# Tuning a minibinder against a bacterial ferritin-like domain-containing protein

The starting design was a 63-residue minibinder that laid two helices against a bacterial ferritin-like domain-containing protein. Every structure and outcome described here was computed, and none was confirmed by experiment.

Target sequence: MTNVQLNENELWLLSFYRHSEIQGALFFGKVAQTIPDGEIQCDITRHFADESQHARYWTNCITQLGYMPLKLNNGYQDKYFKAAGVPHSLMEVLAITQVFEVRAIRQYGLHLQATNIHPVIEETLKKIMEDEKWHLSWVDQALKEMESQYGQEKIATTIKKYRHADQIVFEETMREHEDRIQAIISSVN

Starting design: SDIYEGLTEDQAELLKEAIEEYEEYKESGEGPEEAEQQFTFAVRFILADLPDKAEEVIREVLR

A model of the two together, with the target as the first chain:
Amino acid sequence: MTNVQLNENELWLLSFYRHSEIQGALFFGKVAQTIPDGEIQCDITRHFADESQHARYWTNCITQLGYMPLKLNNGYQDKYFKAAGVPHSLMEVLAITQVFEVRAIRQYGLHLQATNIHPVIEETLKKIMEDEKWHLSWVDQALKEMESQYGQEKIATTIKKYRHADQIVFEETMREHEDRIQAIISSVN
Amino acid sequence: SDIYEGLTEDQAELLKEAIEEYEEYKESGEGPEEAEQQFTFAVRFILADLPDKAEEVIREVLR
């Protein structure tokens, strides 16, 4: 007996991952058009390409399992910016990015701990997690270099502000879909 | 001109918030140039897909 069939909650979760990666790519696309020329432009463009590819990886994962991605309208990024404000500087862009990358690593890491995870899903998570290490590394280095301009305290306070807003929006989003998340955890044993 | 014309509902809401933040920062008296720079960045981010509109909004609000 194979466990290749997705239940409704699993399909929703994979579709949510795909949607989140699309929103991340749109964020970096906006940033790339907004920031001044320089070395950070190259890193932002590279990061943008990775987020777009991750959305493609999730799409391929879903279709390889015999499904089509669900269309989601959760508005996570808009809720986040209403709670925390849009970025007002490159330092704030990097702070937002640091928060999102840490959360993505945690979310995908928890999913990798699921018992009986489908091998296609596991492989997809592992490929994406490799890129997330580089994403967090370059962002942390760029923030470190900005300490001479802003000071450690202001950067730490800024990250804390965005982390708090992200946690509120993330918990609200997960509460709205809690039954689906719990059903997935239970069914995969 | 109507600075909100042509914006999505979400863009308009974010722009209203950015204007409020700018006015609050300006009222604080703590760096009028910084207030303008932060507002300018935020508007260009919100309206990244409408760059001519972004510059129009910036000029209108900061004049």

From the binder's second helix, F41 and F45 rested on a largely nonpolar patch of the target that included helical residues such as F27, V31 and T34 and the loop from V86 to S89. From the first helix, L14 touched target F81 and V86, E21 hydrogen-bonded to target H88, and E13 formed a salt bridge with target K82. Each new design was compared with its parent sequence, the best design up to that point.

## A42N

Binder A42, in the second helix, only grazed target V86, P87 and H88. Predicted binding after A42N was reduced. No reliable pose emerged, but asparagine may have brought a polar amide into the interface without the reach to find partners.

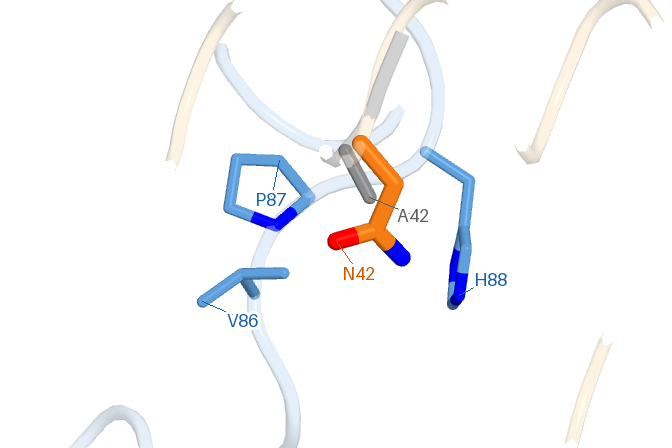
A42N beside target V86, P87 and H88, with the old side chain gray, the new one orange and target residues blue. In every panel, a dashed line is a polar contact in that particular model; some don't hold up in repeat predictions, and the text doesn't count them.

## A42Q

The same lightly engaged alanine was changed to glutamine. The sequence containing A42Q was predicted to bind more tightly and became the parent sequence. Q42 lay against target V86 and H88, hydrogen-bonding to the V86 backbone and to H88, and binder E21 also settled against H88. One more methylene than asparagine probably let the amide reach its partners.

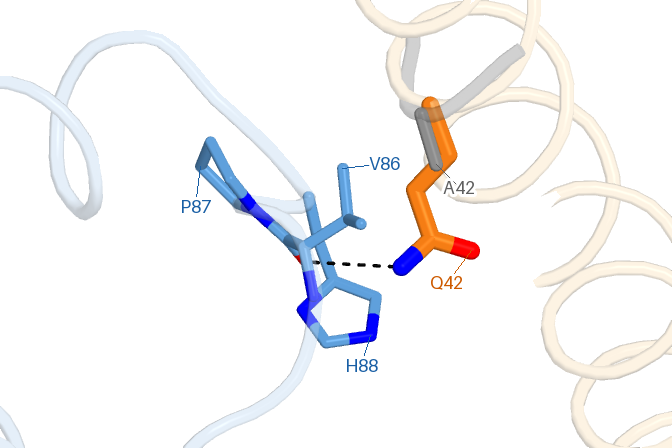
A42Q beside target V86, P87 and H88.

## L14E, Q38N and Q42M

Binder L14 had touched target V86, Q38 had leaned on target H88, and Q42 had hydrogen-bonded to both. Judged against the parent sequence, L14E, Q38N and Q42M greatly diminished predicted binding. N38 and M42 still met H88, but E14 had no lasting contact, and binder E13 lost its salt bridge. Methionine could not reproduce glutamine's hydrogen bonds, which likely explained part of the loss.

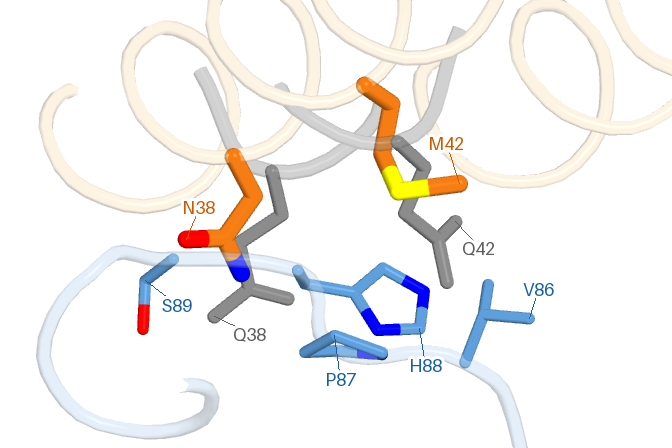
Q42M and Q38N beside target V86, P87, H88 and S89.

## E21Q

Binder E21 had both rested on target H88 and hydrogen-bonded to it. After E21Q, modelled binding fell. Q21 kept a hydrogen bond but lost the packing, suggesting that a carboxylate suited this histidine better than a neutral amide.

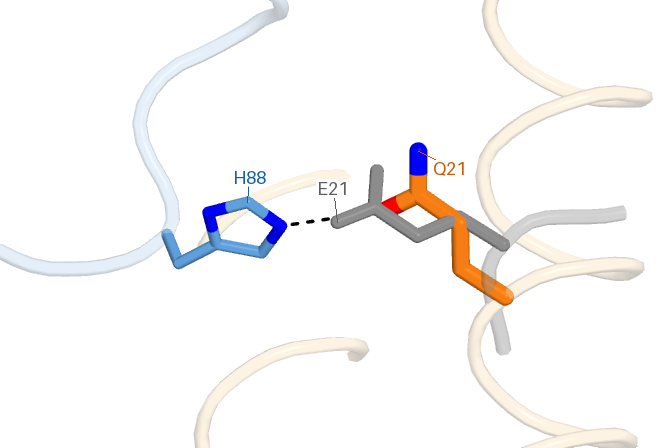
E21Q beside target H88.

## Q42M, R44T and A48Y

Binder Q42 had held the target loop, R44 had brushed target T34, and A48 had touched target K30. The sequence containing Q42M, R44T and A48Y was predicted to bind far more loosely. It had no dependable pose. Losing glutamine's hydrogen bonds was again a plausible cause, though the other changes could have contributed.

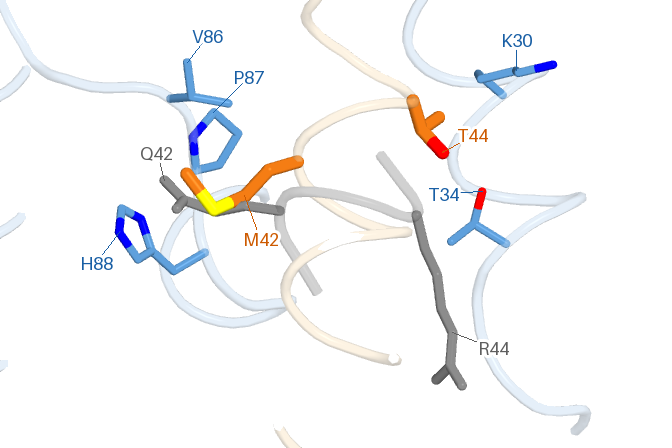
Q42M and R44T with target K30, T34, V86, P87 and H88.

## E13W, F41L and F45T

Binder E13 had paired with target K82. F41 had nestled among target T34, I35, V93 and P87 through L90, while F45 had covered target F27, K30, V31, F81, V86 and P87. Relative to the parent sequence, E13W, F41L and F45T sharply weakened computed binding. The binder could not be placed with confidence, perhaps because smaller side chains left the nonpolar patch underfilled.

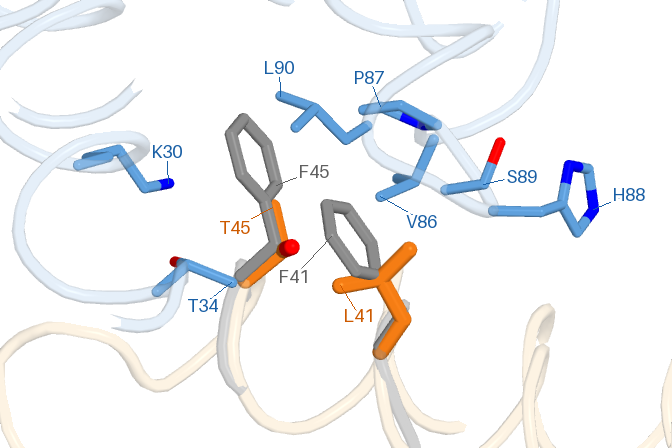
F45T and F41L laid onto the earlier design's pose, near target K30, T34 and V86 through L90.

## E21I, F41I and F45W

Binder E21 had engaged target H88, and the two phenylalanines had covered the nonpolar patch. Predicted binding after E21I, F41I and F45W was much reduced, and no trustworthy pose was found. All three replacements were hydrophobic, so side-chain shape or the loss of glutamate's hydrogen bond may have mattered.

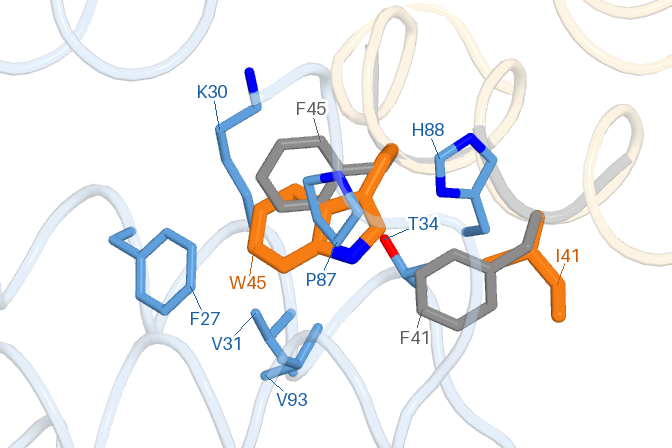
F45W and F41I laid onto the earlier design's pose, near target F27, K30, V31, T34 and H88.

## G31D, P32L and A48S

Binder G31 and P32, where a loop entered the second helix, had made no steady target contact, while A48, in the loop after that helix, had touched target K30. The design containing G31D, P32L and A48S was predicted to bind more tightly, and all three changes were carried forward.

S48 hydrogen-bonded to K30, as did the backbone of binder F45, while D31 and L32 stayed out of contact. A small hydroxyl group beside lysine offered a reasonable explanation, but the other two changes might have helped by adjusting the binder's fold.

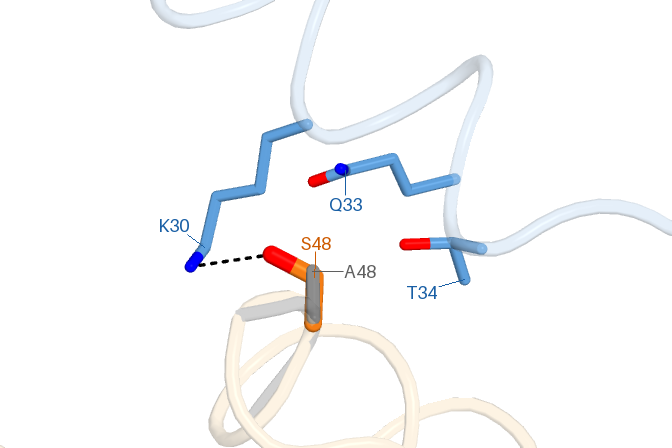
A48S beside target K30, Q33 and T34.

## L14V, F41S and Q42L

Binder L14 had met target V86, F41 had filled part of the nonpolar patch, and Q42 had bonded to the target loop. Against the new parent sequence, L14V, F41S and Q42L greatly diminished expected binding. The pose was uncertain. Removing an aromatic ring and a hydrogen-bonding amide together probably left little to hold that loop.

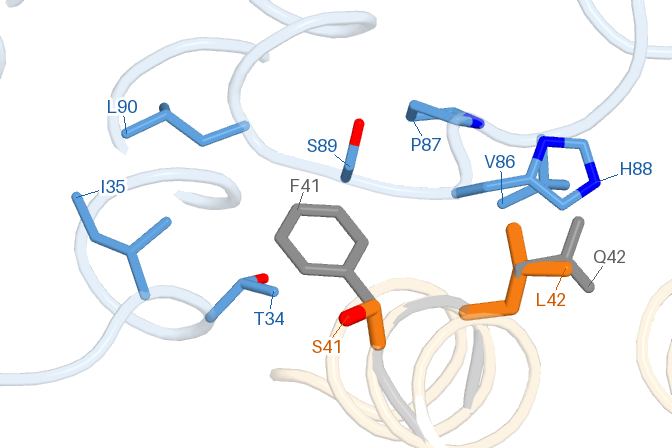
F41S and Q42L laid onto the earlier design's pose, near target T34, I35 and V86 through L90.

## E21D, F41E and S48N

Binder E21 and S48 had hydrogen-bonded to target H88 and K30, respectively, and F41 had reached target I35, L90 and V93. Modelled binding after E21D, F41E and S48N dropped steeply. No reliable pose remained. Burying a charge among nonpolar residues was likely costly, and the other changes may have misaligned hydrogen bonds.

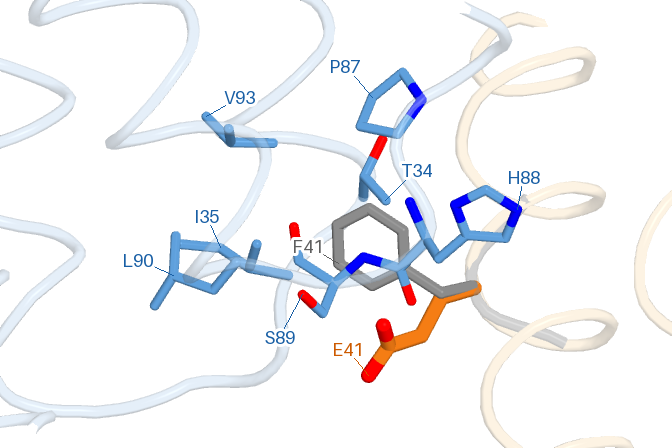
F41E laid onto the earlier design's pose, near target T34, I35, H88, L90 and V93.

## F41H

Binder F41 had spanned target T34, I35, V93 and P87 through L90. The sequence containing only F41H was predicted to bind more loosely. H41 retained T34, H88 and S89 but lost I35, P87, L90 and V93. The lost partners were all nonpolar, suggesting that this site preferred the larger, more hydrophobic ring.

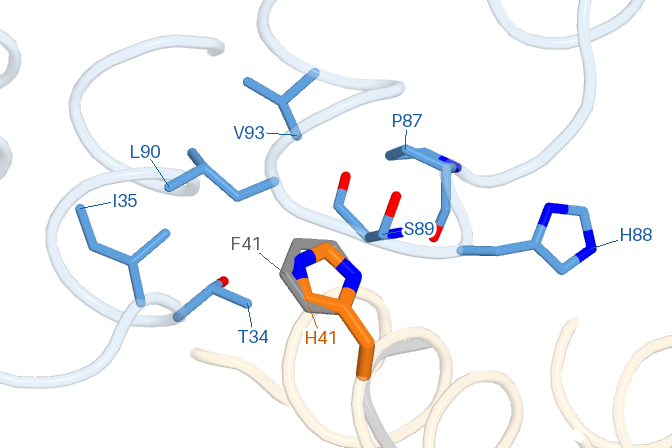
F41H among target T34, I35, P87 through L90, and V93.

## E21L, Q42H and F45H

Binder E21 and Q42 had both bonded to target H88, while F45 had lain against target residues including F27, K30 and V86. Compared with the parent sequence, E21L, Q42H and F45H gave far poorer predicted binding. The binder had no convincing placement. Disrupted hydrogen bonding and a more polar ring on the nonpolar patch may both have contributed.

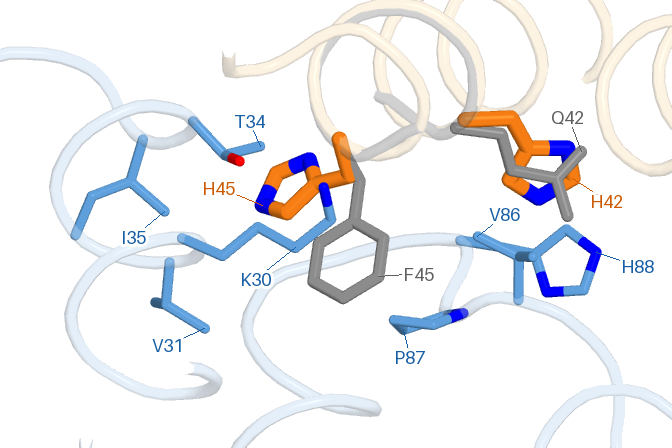
F45H and Q42H laid onto the earlier design's pose, near target K30, V31, T34, V86 and H88.

## L14Q, Y25K and A35I

Binder L14 had touched target V86, whereas binder Y25 in the first helix and A35 in the second had made no lasting target contact. Predicted binding after L14Q, Y25K and A35I was greatly improved, and this design became the parent sequence.

Q14 still rested on V86, K25 just grazed target H88, and the binder's new I35 had no steady target partner. These contacts did not explain so large a gain. The helices may have packed together differently, but no single change could be credited.

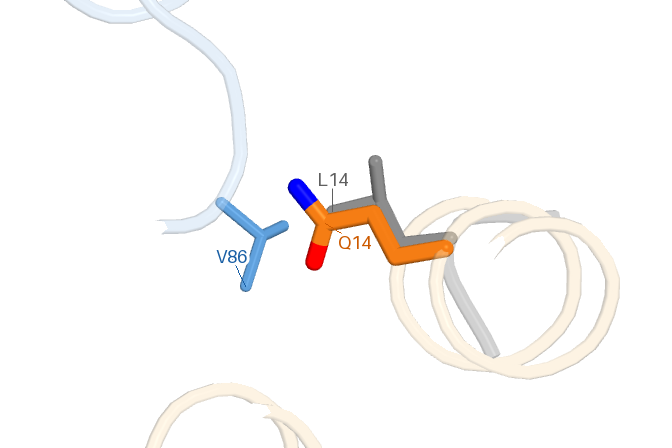
L14Q beside target V86.

## Q14H

Binder Q14 had rested against target V86. The sequence containing Q14H was predicted to bind less tightly. H14 kept that contact, while binder F45 gained target F81 and binder S48 hydrogen-bonded to target Q33. However, binder F41 lost target I35, and binder D10 came close to the similarly charged target D78. A small shift in pose may have cost more than it gained.

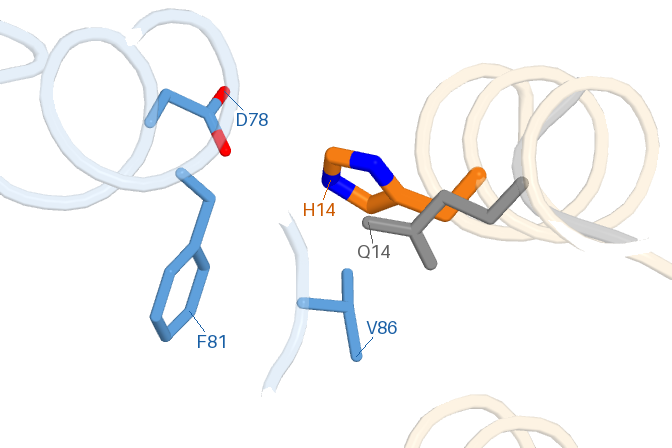
Q14H with target D78, F81 and V86.

## F45W, I46K and D49L

Binder F45 and I46 had both touched target V86 and hydrogen-bonded through their backbones to target K30, while binder D49 had skimmed target Q33. Judged against the parent sequence, F45W, I46K and D49L greatly diminished computed binding. No dependable pose emerged. Tryptophan may have been too bulky, and lysine may have been unwelcome beside nonpolar V86 and positive K30.

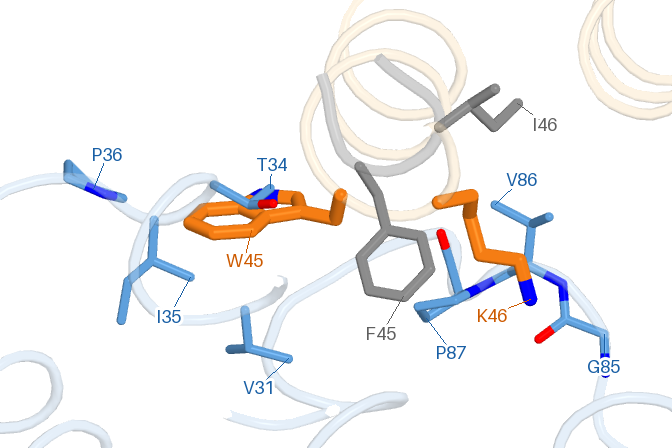
F45W and I46K laid onto the earlier design's pose, near target V31, T34, I35, V86 and P87.

## The final design and what the target wanted

The best design carried L14Q, Y25K, G31D, P32L, A35I, A42Q and A48S. It was predicted to bind far better than the starting design, with a confidently modelled interface that also included a salt bridge from binder E34 to target K154.

Final design: SDIYEGLTEDQAEQLKEAIEEYEEKKESGEDLEEIEQQFTFQVRFILSDLPDKAEEVIREVLR

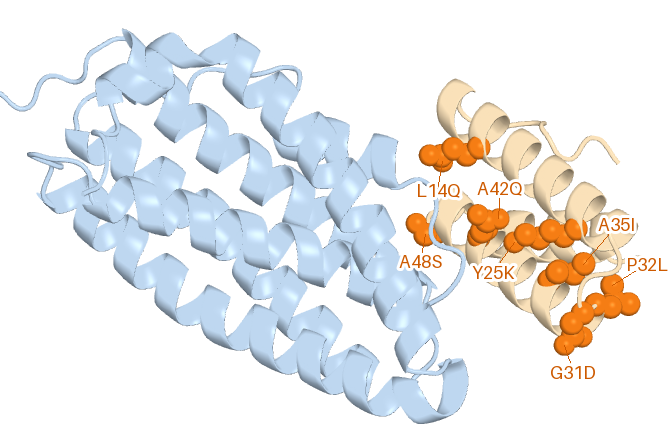
The final complex, with the target pale blue, the binder pale orange and side chains that differ from the start as orange spheres.

The predictions favored phenylalanines at binder positions 41 and 45 to cover the target's nonpolar patch, with binder I46 alongside. The evidence was clearest at 41, since 45 and 46 were only changed in combinations. Around this core, they favored polar groups of suitable reach and charge: glutamine at 42 for the target's V86 backbone and H88, and glutamate at 21 for H88. Serine at 48, bonding to target K30, arrived in a favorable combination, and glutamine at 14 outperformed histidine beside target V86.

The predictions argued against shortening the amide at 42, neutralizing 21 or putting a polar ring at 41. Every combination that replaced F41, Q42 or F45 had far weaker predicted binding.